Substitutions in a minibinder against a Tr-type G domain-containing protein

The surface this binder covers is mostly helical, with exposed hydrophobic side chains lying among charged and polar ones and a few loops nearby. It belongs to a Tr-type G domain-containing protein from Betaproteobacteria. The binder, 69 residues long, meets it chiefly through its first and third helices.

Target sequence: MHIDVFSAFRENADRNGILFYYSGSLSQNVIGAMGDALKQRLESQDAKGSTSRKLFSSFIEMVQNAIHYSPDDPDSNGDKVGSIAVGKRDEKYFIMCGNLVQKQHVGRIREKLEPLKRMSLDEIKQAYRAQLKNDQNDDAVSKGAGLGFLTLARDSTEPIEYALIDAPGHENKLSCFYLKAII

Starting binder sequence: MDVEKFLAFFRKLLRILAEFGGGDLTKEEIDEIIKLTREKFKKNPGMTFNEAIKFMLKKFNGVKDKKEQ

Structure prediction before any mutation:
Amino acid sequence: MHIDVFSAFRENADRNGILFYYSGSLSQNVIGAMGDALKQRLESQDAKGSTSRKLFSSFIEMVQNAIHYSPDDPDSNGDKVGSIAVGKRDEKYFIMCGNLVQKQHVGRIREKLEPLKRMSLDEIKQAYRAQLKNDQNDDAVSKGAGLGFLTLARDSTEPIEYALIDAPGHENKLSCFYLKAII
Amino acid sequence: MDVEKFLAFFRKLLRILAEFGGGDLTKEEIDEIIKLTREKFKKNPGMTFNEAIKFMLKKFNGVKDKKEQ
Repeated sequence: MHIDVFSAFRENADRNGILFYYSGSLSQNVIGAMGDALKQRLESQDAKGSTSRKLFSSFIEMVQNAIHYSPDDPDSNGDKVGSIAVGKRDEKYFIMCGNLVQKQHVGRIREKLEPLKRMSLDEIKQAYRAQLKNDQNDDAVSKGAGLGFLTLARDSTEPIEYALIDAPGHENKLSCFYLKAII
Repeated sequence: MDVEKFLAFFRKLLRILAEFGGGDLTKEEIDEIIKLTREKFKKNPGMTFNEAIKFMLKKFNGVKDKKEQ
């Protein structure tokens, strides 16, 4: 990679308010190190209280979702791979993740996320509480968003955004899945 | 897989969350979440790291939801 490509990347990240970016394996040690780095970045931004907590818990939710939906990679020692970005723009924090998903899972992901785009915050909070209280068993026939996506939506100040885009060179097997929350 | 290593890692994450929450998550609540997660491992020996973190997050979010009401 030429230095001018890296320079352009750095300039775009700065212009868009990126505070933290990682791409690679999502091992336990890496997640811990990312958590420490994010904590220090949020402290340097004077972000404290409930905003920092929601951002940090959303980071953990995003990582868990990336691990959950990512395909197994035979070349990665069993670790899942993904990309995480945290930033601040227009006085709001955002967090984004990106990972590959198998094409046959795209329908299920869309089924869980698309309804959230049309729900009010009150509806999201009610759905979250209903899903949380459904502790009887996991076969309770829920067809709505999973608890992780509901948690992200509940803690967001704007509707969550997602995209499912055919993966270049693997369009028949893989999609790129992107998820964004504004805190 | 060493269950106690996972639980130590989860405790680290919960302590960070408590620090940001300004008392939203007490030491007693952290201990309870860890206890419940340990019991979940006992009942489900094949539980993966991702399943365990999902369970831990569910308990954390339950505590947070009660406090914000």

All the structures and binding effects here come from computation rather than measurement. Each trial makes one substitution in the parent sequence, meaning the best design so far, and is judged against it.

1. Does Phe9 to Asp compromise predicted binding relative to the parent sequence? Yes, it does. In the binder's first helix, Phe9 rests against the target's Gln28, Ile31 and Gly32, and with Asp there the binder has no reliable placement. Glycine leaves a helix surface open for a ring to cover, a job that a short, charged side chain probably cannot do. Phe9 stays.

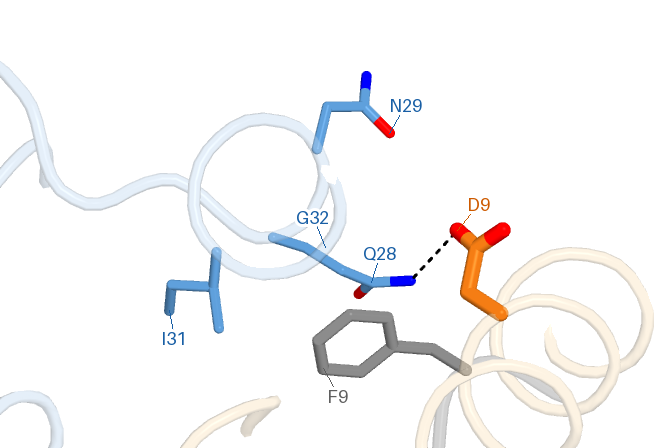
Binder Phe9 to Asp is shown with the old side chain in gray, the new one in orange, and target Gln28, Ile31 and Gly32 in blue. Here and below, any dashes link polar atoms that lie close in one sampled model; the text goes by what most predictions agree on, which may be fewer bonds.

2. Asp65 to Ser would impair recognition of the target: true? Not true; predicted recognition stays about steady. Asp65, in the binder's third helix, lies against target Tyr128 and forms a salt bridge with Arg129, whereas Ser only grazes target Leu132. The salt bridge seems to be worth little, as is common for charge pairs exposed to water. The parent sequence keeps Asp65.

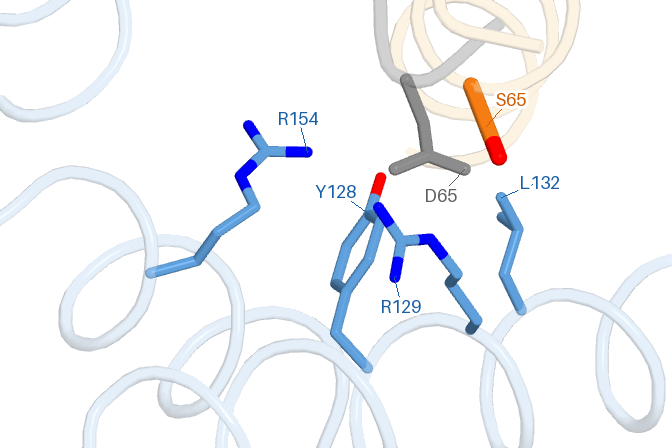
Binder Asp65 to Ser is shown with target Tyr128, Arg129 and Leu132.

3. What is the predicted effect of Ile16 to Val on binding? Negative. Ile16, in the binder's first helix, contacts the target's Lys39 and Phe56, and the Val variant yields no dependable model of the complex. Val is one carbon smaller and less suited to helices, so it may fall short of those neighbours or loosen the helix. Ile16 is retained.

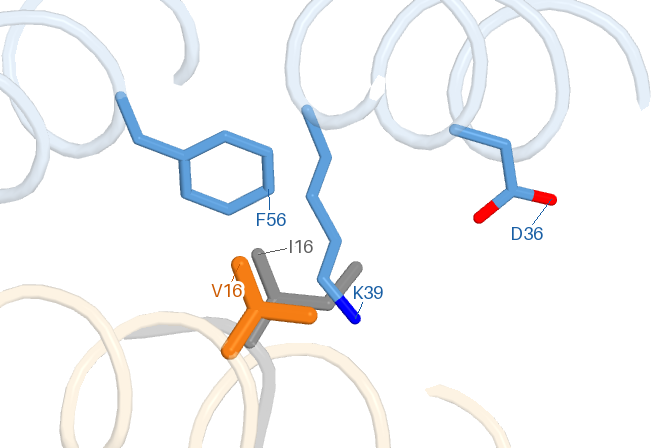
Binder Ile16 to Val appears beside target Asp36, Lys39 and Phe56.

4. Is the binder expected to bind the target better with Ile16 to Trp? No, worse. The fit of Ile against target Lys39 and Phe56 again gives way to an uncertain arrangement. Since both a smaller and a much larger hydrophobic residue lose ground, this site probably needs a close match in size and shape. Ile16 remains.

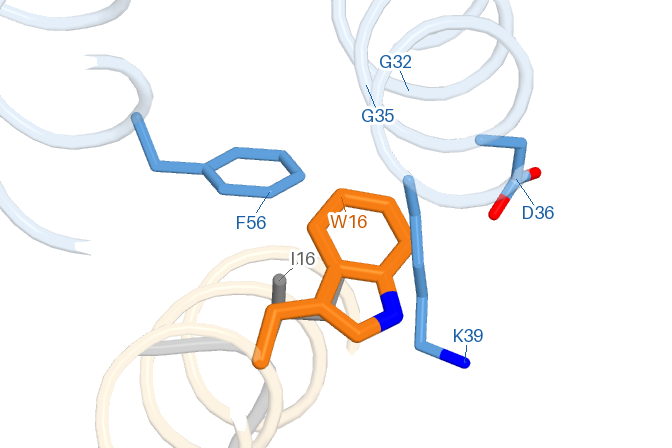
Binder Ile16 to Trp is drawn with target Gly35, Asp36, Lys39 and Phe56.

5. Where does the prediction put Leu17 to Val: stronger binder, weaker binder, or no change? Weaker binder. Leu17 reaches from the binder's first helix to the target's Phe56 and Ser57, but the Val variant cannot be positioned with confidence. Val is shorter and branches next to the backbone, so it may lack the reach needed here. The substitution is dropped.

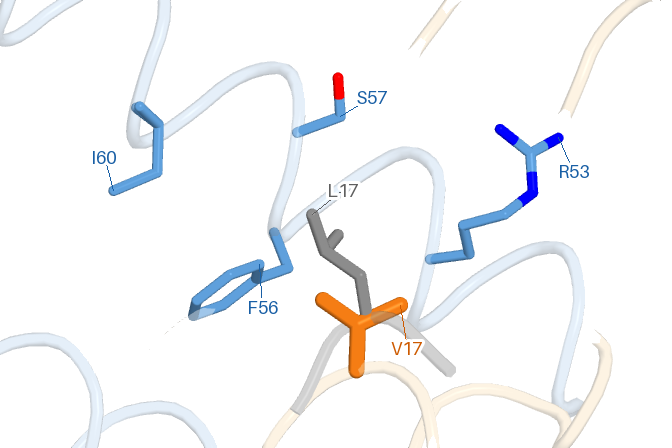
Binder Leu17 to Val is shown near target Arg53, Phe56, Ser57 and Ile60.

6. Does the Phe20 to Tyr variant represent an improvement in modelled binding? No, a regression. Phe20, late in the binder's first helix, sits among the target's Lys39, Leu42, Ser52, Arg53 and Phe56. With Tyr, no trustworthy bound structure emerges. The site may have no room for the added hydroxyl, or may bury it without a hydrogen-bond partner. The parent sequence is unchanged.

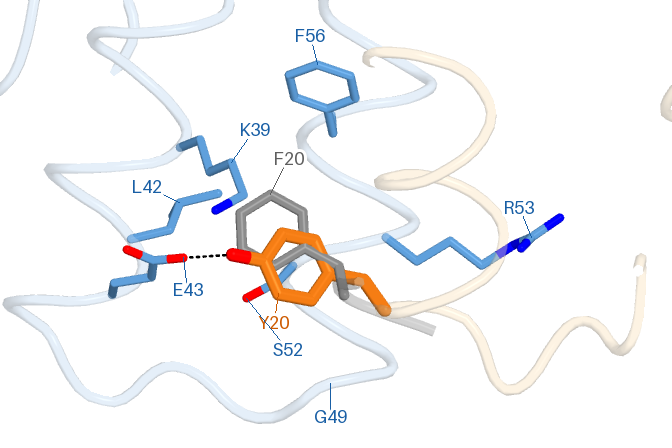
Binder Phe20 to Tyr appears among target Lys39, Leu42, Ser52, Arg53 and Phe56.

7. Does Phe60 to Ala compromise computed binding relative to the parent sequence? Yes, it compromises it. Phe60, in the binder's third helix, only brushes target Ser57, yet with Ala the binding arrangement becomes uncertain. So small a contact does not explain the loss; perhaps the ring also supports the binder's own fold. Phe60 stays.

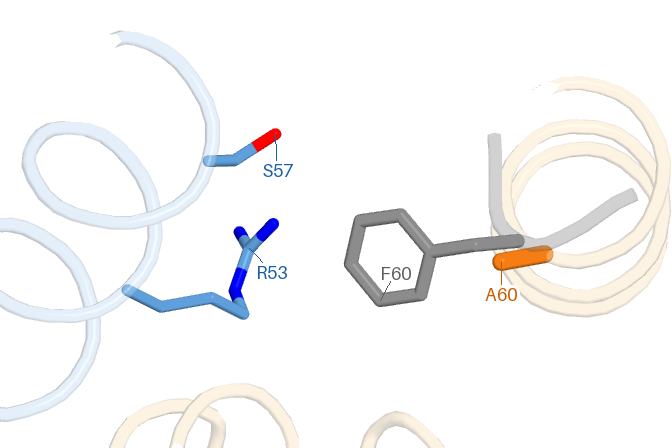
Binder Phe60 to Ala is drawn beside target Arg53 and Ser57.

8. Leu13 to Lys would impair recognition of the target: true? True, recognition is predicted to suffer. From the binder's first helix, Leu13 covers the target's Phe56 and Ile60, and the Lys variant finds no well-defined position. The likely cost is taking a charged group out of water and setting it against two hydrophobic side chains. Leu13 is kept.

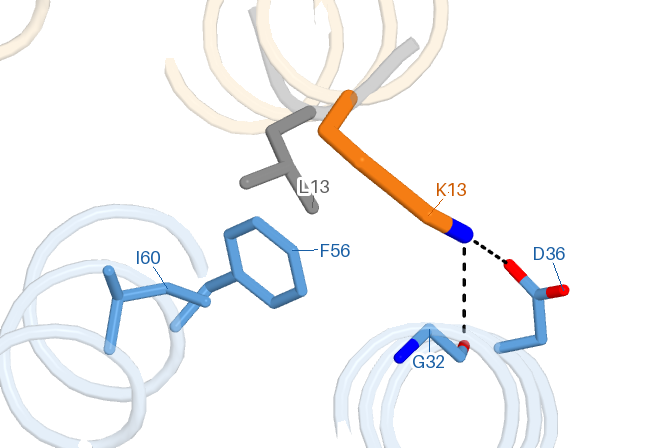
Binder Leu13 to Lys is shown with target Asp36, Phe56 and Ile60.

9. What is the predicted effect of Phe6 to Val on binding? Positive, and by a large margin. Phe6, early in the binder's first helix, presses against target Gln28, which Val hardly reaches. Elsewhere, binder Asn61 gains a hydrogen bond to target Arg154. Reduced local contact does not itself explain the gain, but removing the ring may let the whole binder settle more favorably. Val6 enters the parent sequence.

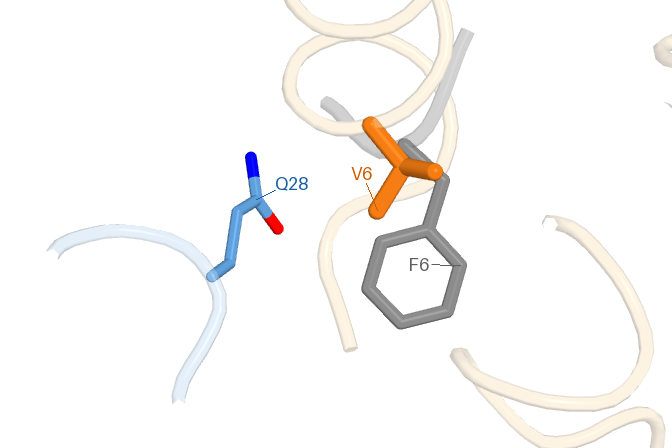
Binder Phe6 to Val appears next to target Gln28.

10. Does the binder bind the target better with Phe20 to Leu? Yes, far better, according to the prediction. Leu keeps the ring's contacts with target Leu42, Ser52 and Phe56 while giving up those with Lys39 and Arg53. Taken with the Tyr result, this suggests a tight hydrophobic site that takes a compact aliphatic side chain more easily than a ring. Leu20 is carried forward.

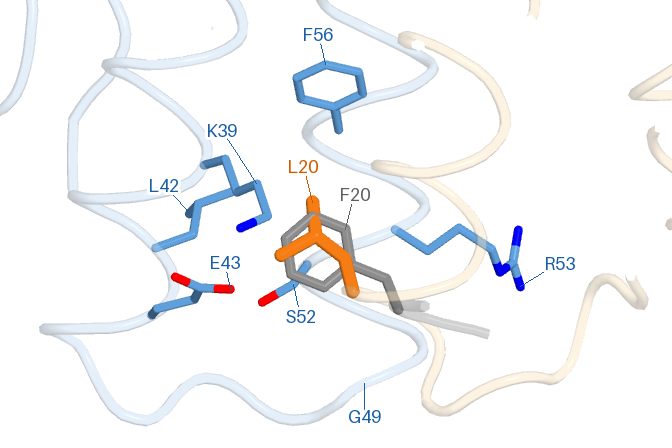
Binder Phe20 to Leu is drawn among target Lys39, Leu42, Ser52, Arg53 and Phe56.

11. Which bin does Asn61 to His belong in: stronger binder, weaker binder, or no change? No appreciable change is predicted. Asn61, in the binder's third helix, hydrogen-bonds to the target's Glu61 and Arg154. His keeps both partners and also touches target Thr151, while binder Asp65 gains a hydrogen bond to target Tyr128 and a salt bridge with Arg154. The new polar contacts may only repay the cost of displacing water. Asn61 stays.

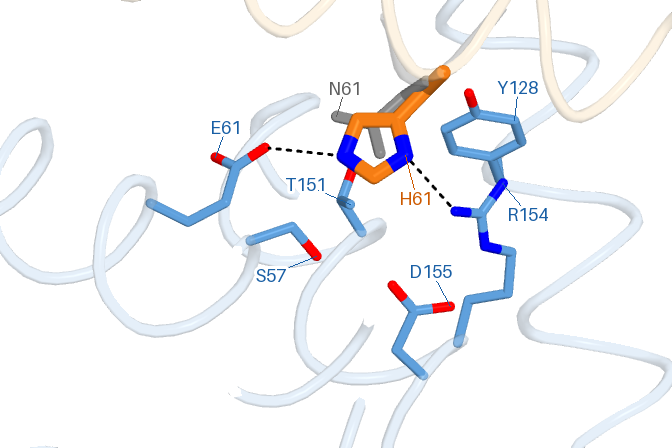
Binder Asn61 to His is shown with target Glu61, Tyr128, Thr151 and Arg154.

12. Does the Lys64 to Met variant represent an improvement in predicted binding? Yes, an improvement. Lys64, in the binder's third helix, lies against target Arg53, bringing two positive charges together. Met holds that contact with a neutral chain of similar length, so relief of repulsion is the likely benefit. Met64 joins the parent sequence.

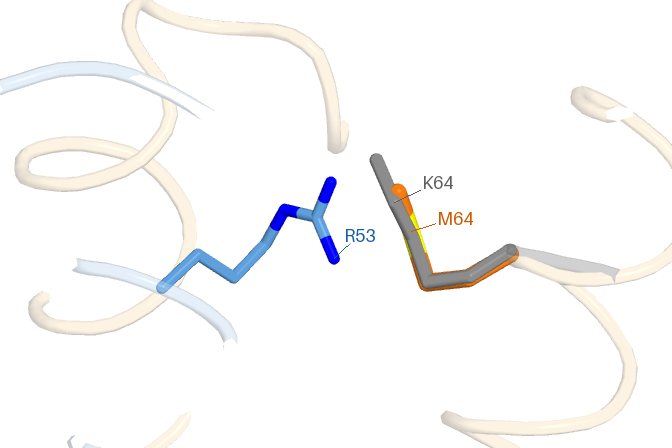
Binder Lys64 to Met appears beside target Arg53.

13. Does Lys54 to Arg compromise modelled binding relative to the parent sequence? No, it roughly matches it. At this position in the binder's third helix, either residue leans on target Gln64. Both are long and positively charged, and the broader tip of Arg apparently finds nothing more to engage. Lys54 is retained.

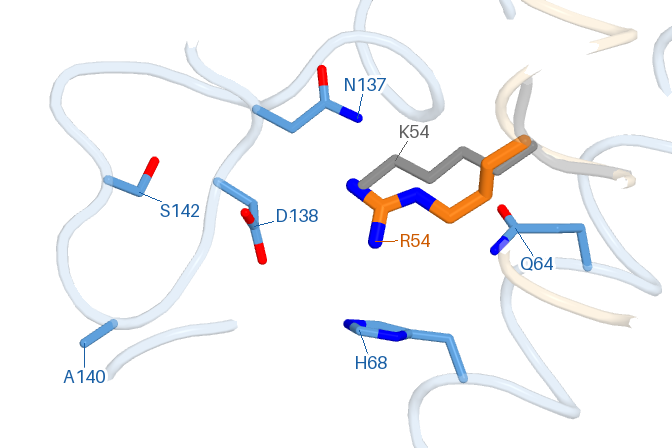
Binder Lys54 to Arg is drawn with target Gln64, His68 and Asp138.

14. Phe60 to Tyr would impair recognition of the target: true? Not true; computed recognition holds about level. In the current parent sequence, Phe60 lies against target Arg53 and Ser57. Tyr stays against Arg53 and adds a hydrogen bond to it, but loses the Ser57 contact. Set beside the Ala result, this suggests that the ring matters more than the hydroxyl. Phe60 remains.

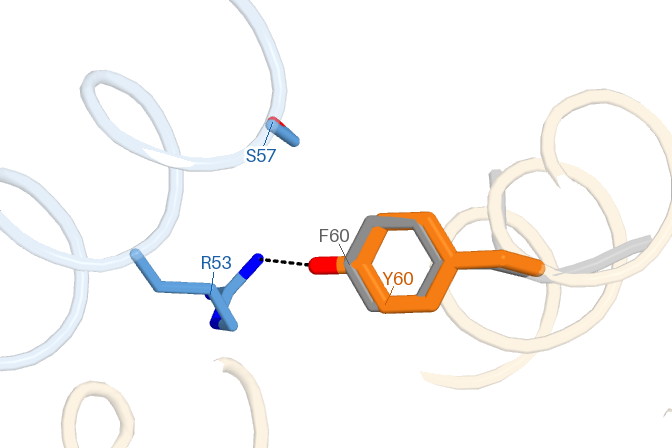
Binder Phe60 to Tyr is shown beside target Arg53 and Ser57.

15. What is the expected effect of Asn50 to Asp on binding? Neutral. Asn50, in the binder's third helix, contacts target Gln64 and Ile67 and hydrogen-bonds to the Gln64 backbone. Asp has a backbone hydrogen bond with Gln64, still touches Ile67, and both contacts and hydrogen-bonds to target His68. Elsewhere, binder Lys5, Glu19 and Phe49 gain contacts, while binder Asn61 loses its hydrogen bonds to target Glu61 and Tyr128, and binder Asp65 no longer rests on target Arg129. These gains and losses plausibly cancel. Asn50 is kept.

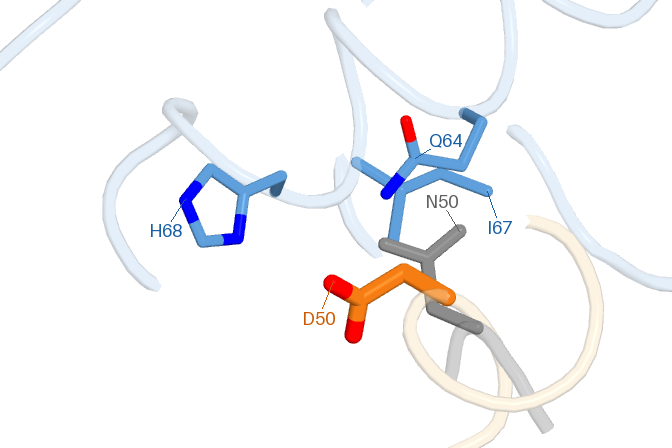
Binder Asn50 to Asp appears with target Gln64, Ile67 and His68.

The best design of the series combines Phe6 to Val, Phe20 to Leu and Lys64 to Met. Its interface is modelled with confidence, and its predicted binding is far better than that of the starting design.

Final binder sequence: MDVEKVLAFFRKLLRILAELGGGDLTKEEIDEIIKLTREKFKKNPGMTFNEAIKFMLKKFNGVMDKKEQ

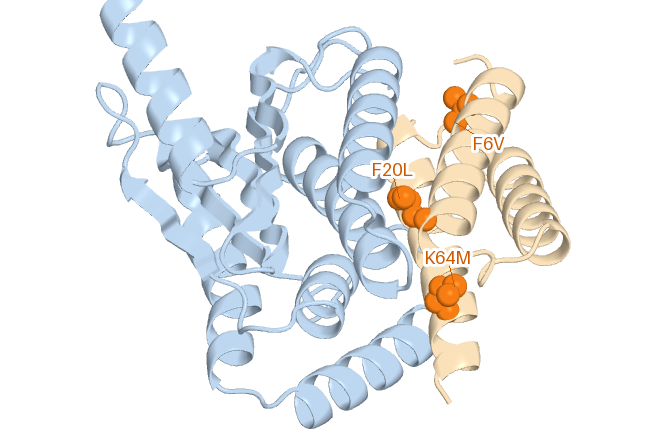
The whole final complex is shown with the target in pale blue, the binder in pale orange, and binder Val6, Leu20 and Met64 as orange spheres.

Against this target, the predictions favor a first helix with closely fitted hydrophobic side chains. Binder Phe9 covers target Ile31 and Gly32, while binder Leu13, Ile16, Leu17 and Leu20 gather around target Phe56. Size appears to matter as much as hydrophobicity: Val is preferred to Phe at binder position 6, and Leu to either aromatic residue tried at 20.

On the third helix, they favor an aromatic ring at binder position 60 and neutral Met at 64, both beside target Arg53. The polar positions are more tolerant, with Asn or Asp at 50, Lys or Arg at 54, Asn or His at 61, and Asp or Ser at 65 faring about equally, so extra hydrogen bonds alone are no assurance of a gain. The predictions argue against Asp at binder position 9, Lys at 13, shortening 16 or 17, a bulky ring at 16, removing the ring at 60, and a positive charge at 64 facing the target's Arg53.